Mutating a minibinder against a DUF3168 domain-containing protein

The target, a DUF3168 domain-containing protein from unclassified Acidithiobacillales: MTLEEAIRGVLIASGAVGVRIEQRINPVGEAVDRELPAIVYERISGPHDYTSDGDAGHYVVRLQLTCLADNYDDAVGLALMVKTVLTSYVGQVENITIQHIAIDNELDLPIGRADNEQSMAFGRVLDIIVWHT

The starting 69-residue binder: SLSPKERRRRAIAYTVSLMLLVIRALQARGASRAVQERGAQFVADRYFGRDPDDFSQADVERLADQVLQ

Backbone model:
């Protein structure tokens, strides 16, 4: 099980997030039907990203979660629920023990509409850092 | 062929992916949050629905540089 899959499971199992998005948490690069609201994710690398593989097996991972919705308030509300669920979570998912999650960055995506549709799409991006074993 | 609903979802997914590539390039350049959001708007205005696989890393870097101008 990857850390991304563990984070997906925590969000799906949460009452606040799971009710809104059901199973609609997917990797950003997958060709899937993205009914809204939904979350897309990606493991990100940066100049200071690293993992430690010692006897204790401690890892530090950066993930990017993008909360998508049909309107601004829903995108912001979903992002708030995600932050609340993740920053309060410490626990074990199968073989992964999540020790701490912090929000590193947060910004808006004004995605827009396709094909002259009246509906809009909005995103709120969360960069998170996860400490786990 | 794709239905109108499927085309919309693909266009949104493509746009998000390209936005995130440009945002990452802007972050590497030390851009502020406000500039990163301007980068997302720049992509939405000019490149909505464009397949990110059509953009090389050099193309993404060029887009980030345009946002900074």
């Amino acid at each position: 099980m990857t850390l991304e899959e563990a984070i997906r499971g925590v969000l799906i199992a949460s009452g606040a997030v799971g009710v809104r998005i059901e199973q609609r948490i997917n990797p950003v690069g997958e060709a899937v039907d993205r009914e809204l609201p939904a979350i897309v994710y990606e493991r990100i690398s940066g100049p200071h990203d690293y993992t430690s593989d010692g006897d204790a097996g401690h890892y530090v991972v950066r993930l990017q979660l993008t909360c998508l919705a049909d309107n601004y308030d829903d995108a912001v509300g979903l992002a708030l629920m995600v932050k609340t669920v993740l920053t309060s979570y410490v626990g074990q998912v199968e073989n992964i023990t999540i020790q701490h999650i912090a929000i590193d960055n947060e910004l808006d995506l004004p995605i827009g509409r396709a094909d002259n549709e009246q509906s809009m799409a909005f995103g709120r991006v969360l960069d998170i850092i996860v400490w786990h074993t | 062929s794709l239905s109108p609903k499927e085309r919309r979802r693909r266009a949104i997914a493509y746009t998000v992916s390209l936005m995130l590539l440009v945002i990452r390039a802007l972050q590497a350049r030390g851009a502020s949050r406000a500039v990163q959001e301007r980068g997302a708007q720049f992509v939405a205005d000019r490149y909505f629905g464009r397949d990110p696989d059509d953009f090389s890393q050099a193309d993404v870097e060029r887009l980030a540089d345009q946002v900074l101008q």

The binder laid two helices and a loop across the target's β-strands. Its nonpolar side chains covered target L107, L109, I111, A121 and V125, while binder R8 and R24 formed salt bridges with target D70 and E42, respectively. All structures and effects on binding described here were computed, not measured. Each design was compared with the best one so far, called the parent.

Design 1. R33T, in helix 2 of the binder, was expected to raise affinity greatly. The arginine had packed on target L107 and hydrogen-bonded to the backbone of target E106. Threonine kept the packing but bonded to target N105 instead. A short polar side chain probably suited this strand surface because it had less flexibility to lose on binding. R33T was carried forward.

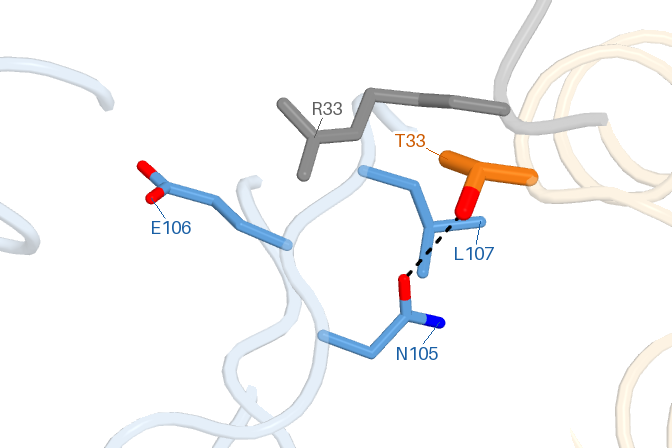
R33T beside target N105, E106 and L107, with the old side chain gray, the new one orange and target residues blue. Only one of the repeated predictions is pictured each time, with dashes for its possible hydrogen bonds; some don't hold up in repeat predictions, and the text doesn't count them.

Design 2. Following E6K in helix 1, the complex showed essentially unchanged predicted binding. The glutamate had rested against target D33, putting like charges together, whereas lysine only grazed it. Relieving that repulsion apparently counted for little, and the parent stood.

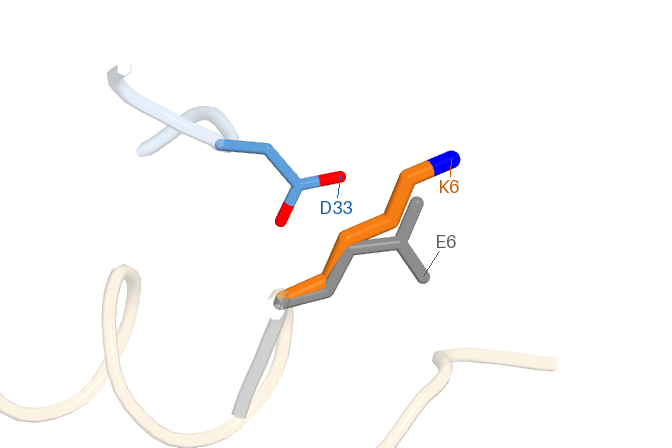
E6K near target D33.

Design 3. Grafting F48Y onto the parent's loop improved its modelled grip. Phenylalanine had only brushed target I111, but tyrosine packed along target I111, G112 and R113. Binder R8 also gained salt bridges to target D70 and E117. The extra hydroxyl may have helped the ring settle on this partly polar edge, although no hydrogen bond to the target appeared for it. This became the parent.

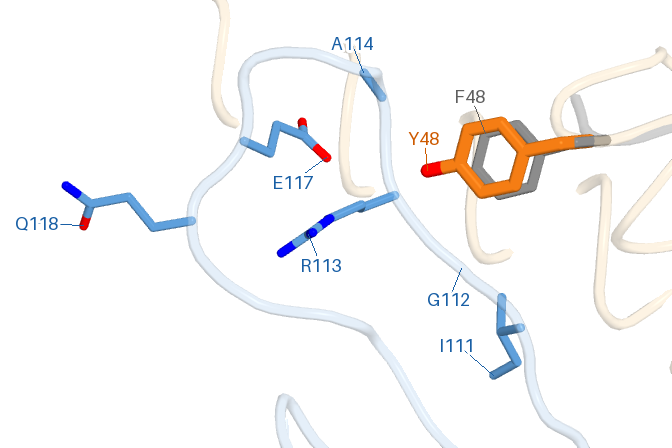
F48Y with target I111, G112, R113, A114, E117 and Q118.

Design 4. I23Y in helix 1 was expected to lower affinity sharply. Isoleucine had simply packed on target L107. Tyrosine kept that contact, reached target Q64 and hydrogen-bonded to target N105 and D127. The added contacts did not explain the loss, though the bulky ring may have crowded the space between helix and sheet. I23 stayed.

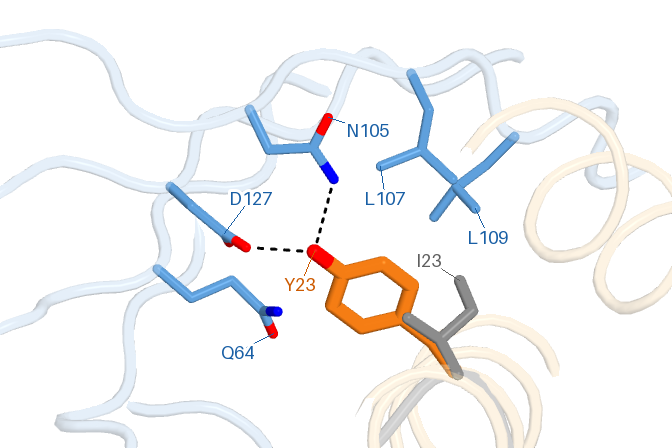
I23Y among target Q64, N105, L107, L109 and D127.

Design 5. After Y48A, the complex showed impaired predicted binding. Alanine left the binder's loop with no steady hold on target I111, G112 or R113, all of which the tyrosine had covered. A methyl group was presumably too short to span the gap, and Y48 was retained.

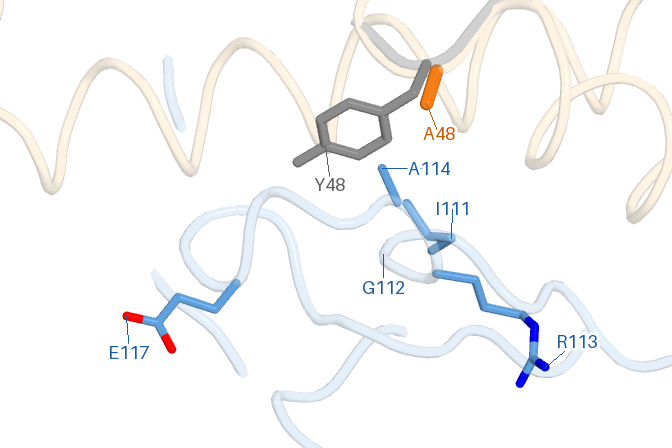
Y48A opposite target I111, G112, R113, A114 and E117.

Design 6. Adding R10Q to helix 1 loosened the parent's modelled grip. Arginine had formed a salt bridge with target D33, while neutral glutamine made no lasting contact. Binder R8 also lost its bridge to target E117. Positive charge seemed useful beside these acidic loops, and the mutation was dropped.

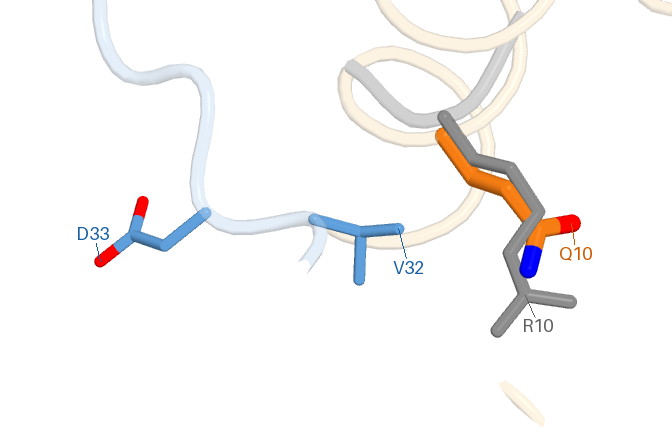
R10Q near target V32 and D33.

Design 7. I23H, E37N and Y48F together were expected to lower affinity greatly. No reliable binding arrangement emerged, so the new contacts could not be read. In the parent, I23 and E37 both packed on target L107, E37 bonded to the backbone of target D108, and Y48 covered target I111 to R113. Disturbing both partners of L107 may have been costly, but no mutation could be singled out. None was kept.

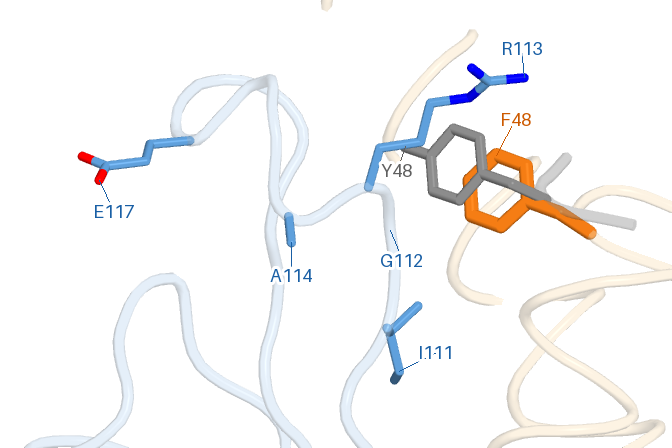
Y48F with target I111, G112, R113, A114 and E117.

Design 8. With E6D, A40V and Y48I, the complex showed weaker predicted binding. Binder D6 remained marginal, and V40 in helix 2 added target P110 to the alanine's contact with target L109. Binder I48 left the tyrosine's patch for target M120, while R8 lost its salt bridge to target E117 and its hydrogen bond to the S119 side chain. Those losses may have outweighed the new packing. The parent stood.

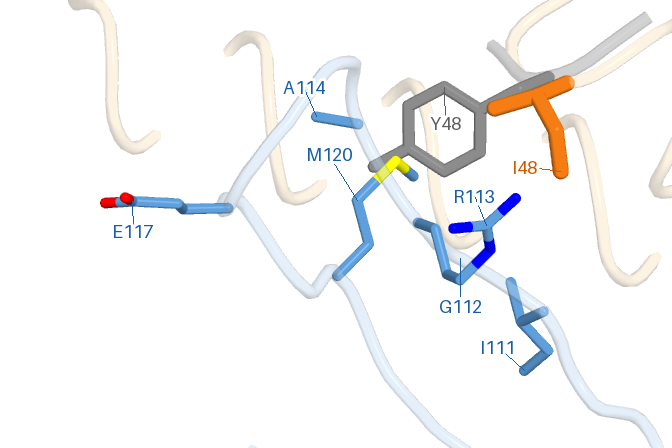
Y48I with target I111, G112, R113, E117 and M120.

Design 9. Grafting A13E, L20Y and Q41H onto the parent severely loosened its modelled grip, leaving the binder's placement uncertain. Binder A13 had lain near target V32, L20 had lightly contacted the sheet around target Q64, T66 and V125, and Q41 had packed on target P110. Tyrosine may have been too large over the sheet, though the other mutations could equally have been responsible. All were discarded.

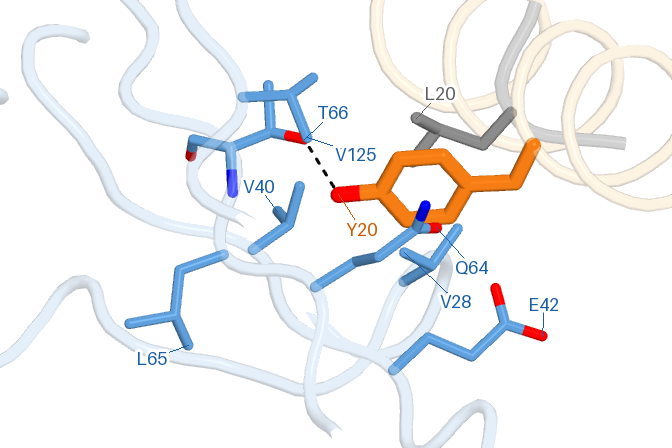
L20Y among target V28, V40, E42, Q64, T66 and V125.

Design 10. A13V alone, in helix 1, was expected to lower affinity. Alanine had only skimmed target V32, whereas valine packed on target A31 and V32. The contacts thus offered no explanation, although a β-branched residue is generally less comfortable in a helix than alanine. A13 stayed.

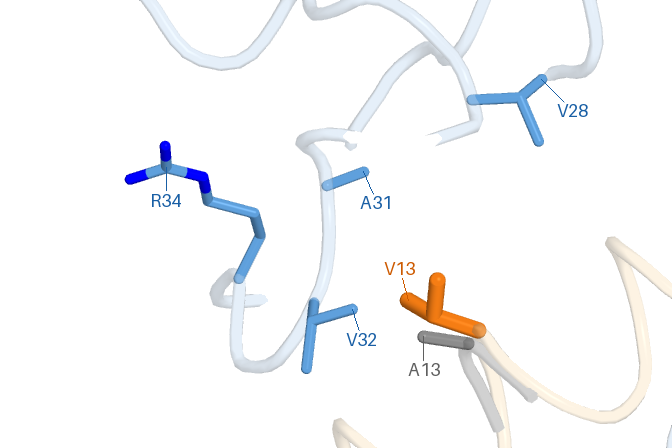
A13V beside target V28, A31, V32 and R34.

Design 11. Following Q36V in helix 2, predicted binding was badly impaired. Glutamine had hydrogen-bonded to target N105, which valine could not do, and the replacement made only glancing contact with target L107. Binder T33 also lost its bond to target N105, and binder Q27 its bond to target D127. Q36 therefore seemed to support a wider polar network, and it was retained.

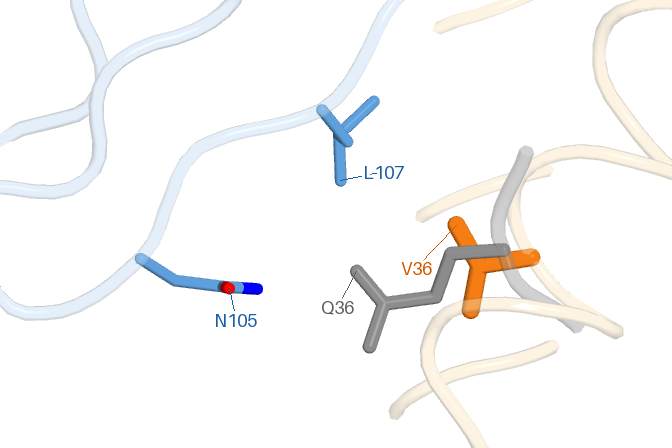
Q36V near target N105 and L107.

Design 12. Introducing R9E into helix 1 weakened the parent's modelled grip. Arginine had lain along target D33 to E35, bonding to the D33 backbone and forming a salt bridge with E35. Glutamate kept only the packing on target R34 and brought a like charge close to target D33, while binder R8 lost hold of target E117. Repulsion from the acidic loop was a plausible cause. The mutation was dropped.

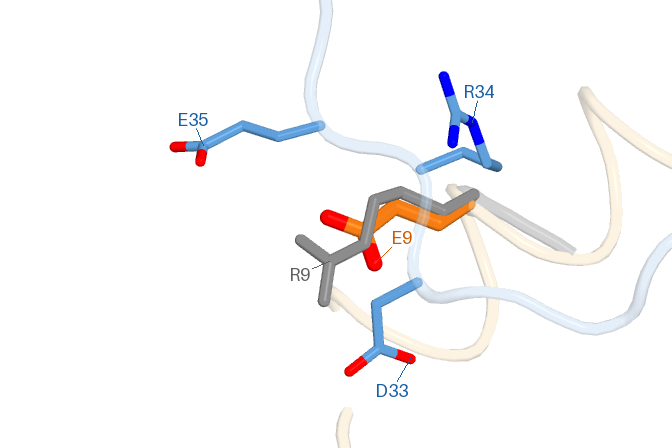
R9E against target D33, R34 and E35.

Design 13. Y14H, E37D and Y48L together were expected to lower affinity steeply, and gave no dependable model of the interface. Binder Y14 had made no steady target contact, but E37 had held target L107 and the D108 backbone, and Y48 had covered target I111 to R113. Aspartate may have lacked the reach of glutamate, and leucine the breadth of the ring, but these effects were not separated. The parent stood.

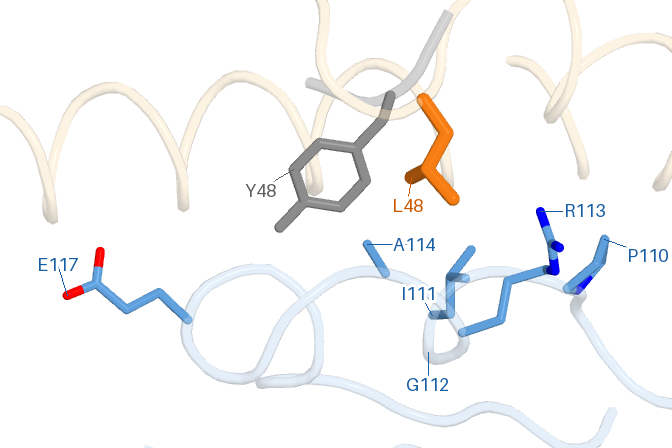
Y48L with target P110, I111, G112, R113, A114 and E117.

Design 14. After R24K in helix 1, the complex showed about the same predicted binding. Lysine preserved the salt bridge to target E42 but gave up arginine's packing on target I44 and hydrogen bond to target Q64. Arginine itself appeared dispensable here, but with no gain the parent was kept.

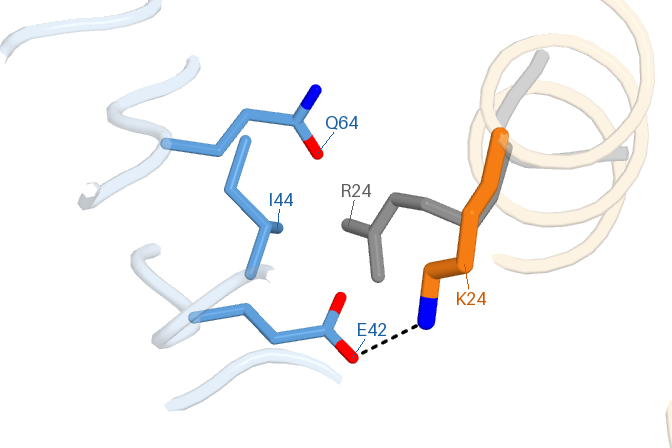
R24K with target E42, I44 and Q64.

Design 15. Grafting I12M, E37K and A44I onto the parent greatly loosened its modelled grip, and the binder could not be placed with confidence. Binder I12 had packed on target I111 and A121, and A44 had sat just off target P110 and I111. Lysine at binder position 37 might have been expected to relieve repulsion from target D108, but any such benefit was hidden in this combination. None was carried forward.

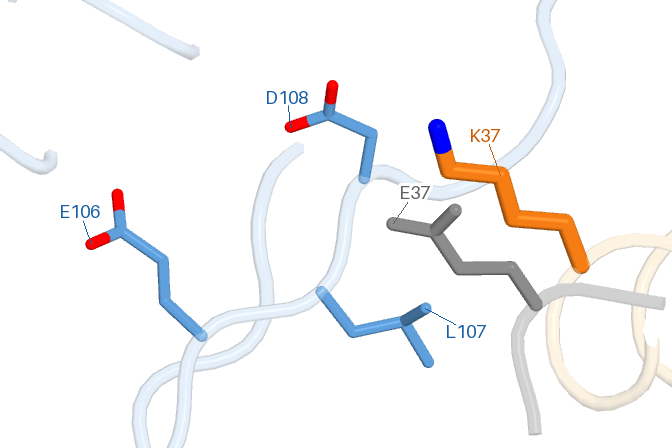
E37K beside target E106, L107 and D108.

Design 16. R8A in helix 1 was expected to lower affinity drastically. Arginine had formed salt bridges with target D70 and E117 and hydrogen-bonded to both the side chain and backbone of target S119. Alanine merely brushed S119, and farther away binder A40 lost its packing on target L109. The long, charged side chain appeared to anchor this end of the helix, and it stayed.

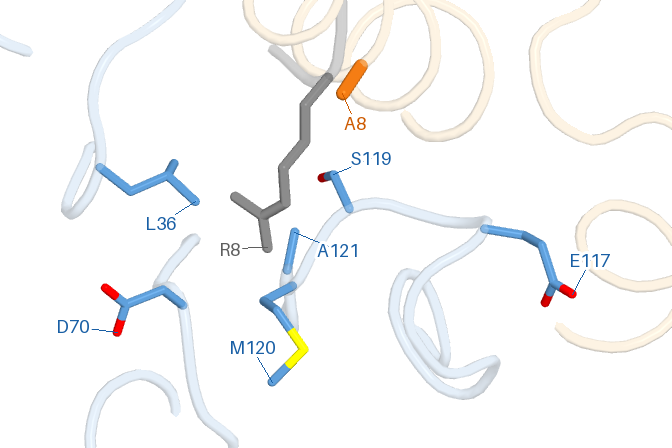
R8A among target L36, D70, E117, S119, M120 and A121.

Design 17. With A13I, S17G and A44Q, predicted binding was much poorer. Binder I13 and G17 touched the target only lightly, like their predecessors, while Q44 packed on target I111 and bonded to the G112 backbone. Binder R9 gained a bridge to target D70, but R8 lost target E117 and its bond to the S119 side chain. That disruption may have contributed, as may a flexible glycine in mid-helix. The set was discarded.

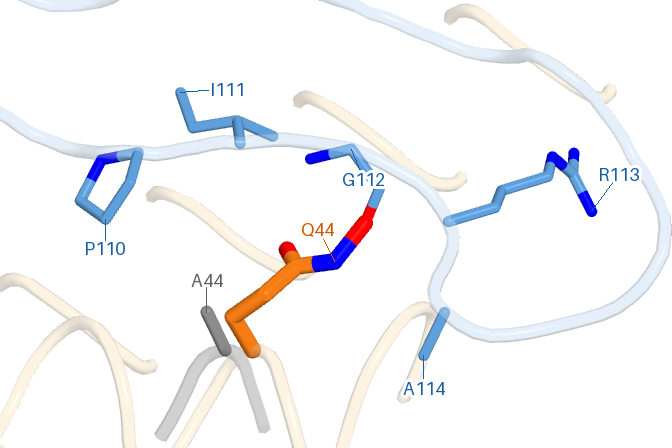
A44Q with target P110, I111, G112, R113 and A114.

Design 18. Adding S17F, M19Q and R24N to helix 1 improved the parent's modelled grip. Phenylalanine packed on target V28, which serine had only grazed. Glutamine kept methionine's contact with target L109 and exchanged its packing on target P110 and I111 for a hydrogen bond to the P110 backbone. Asparagine retained the bond to target Q64 but gave up target I44 and the E42 salt bridge. Binder V16 also gained packing on target L109. The new contacts presumably outweighed the losses, though no single mutation could be credited. All three were carried forward.

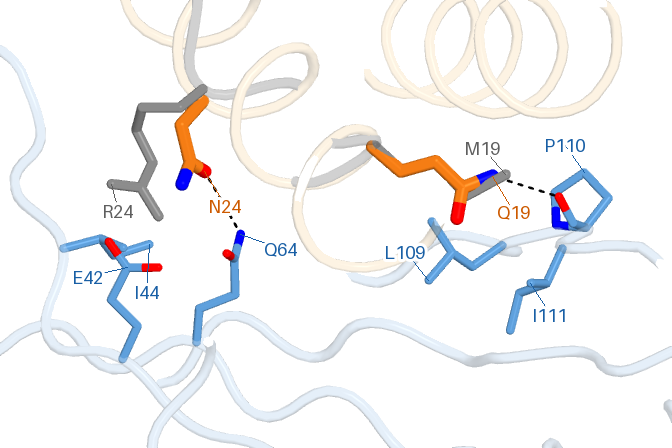
M19Q and R24N with target E42, I44, Q64, L109, P110 and I111.

Design 19. R9S was expected to leave affinity roughly intact. Serine kept arginine's packing on target R34 and its hydrogen bond to that residue's backbone, while losing the salt bridge to target E35. This suggested that the penalty in design 12 came more from adding an acid than from removing arginine. The parent stood.

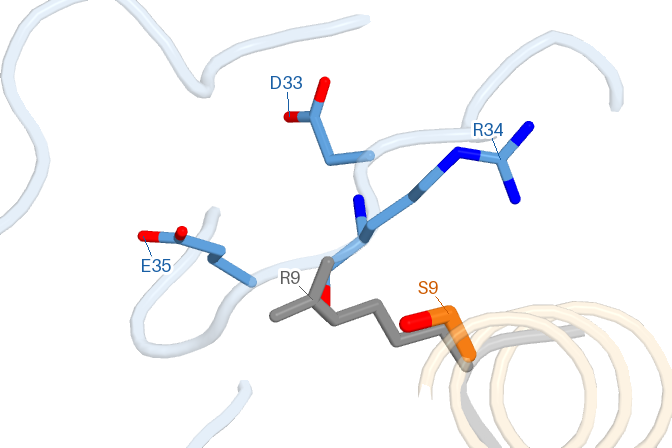
R9S against target D33, R34 and E35.

The best binder overall was design 18, carrying S17F, M19Q, R24N, R33T and F48Y. Its interface was modelled with confidence, and its predicted binding was far better than that of the starting design.

Its sequence: SLSPKERRRRAIAYTVFLQLLVINALQARGASTAVQERGAQFVADRYYGRDPDDFSQADVERLADQVLQ

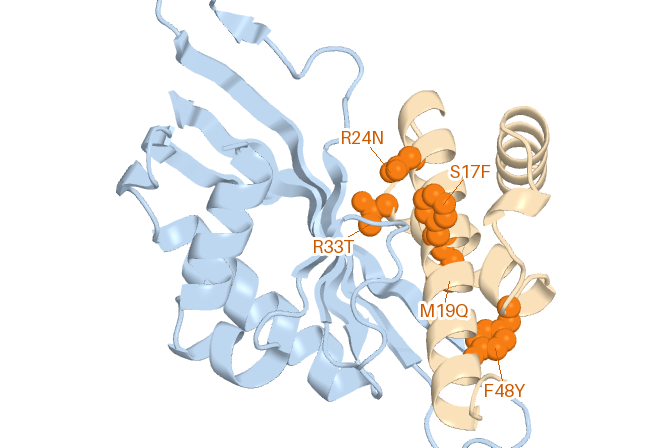
The final complex, with the target pale blue, the binder pale orange and side chains that differ from the start shown as orange spheres.

For this target, the predictions favored a nonpolar middle held between polar anchors. At one end, binder R8 engaged target D70, E117 and S119. At the other, a short hydroxyl-bearing T33 and the amide of Q36 bonded to target N105. Between them, aliphatic side chains at binder positions 12, 16, 20, 23 and 40 covered target L107, L109, I111, A121 and V125, with tyrosine at 48 reaching along target I111 to R113. Binder F17, Q19 and N24 were favored as a set, and showed that the salt bridge to target E42 could be given up.

The predictions argued against removing binder R8 or Q36, shrinking Y48, neutralizing R10, placing an acid at 9, or enlarging A13 to valine or I23 to tyrosine. Every design that altered binder E37 fared badly, though always alongside other mutations. Binder positions 6, 9 and 24 tolerated some change, and extra contacts alone were no guarantee of better predicted binding.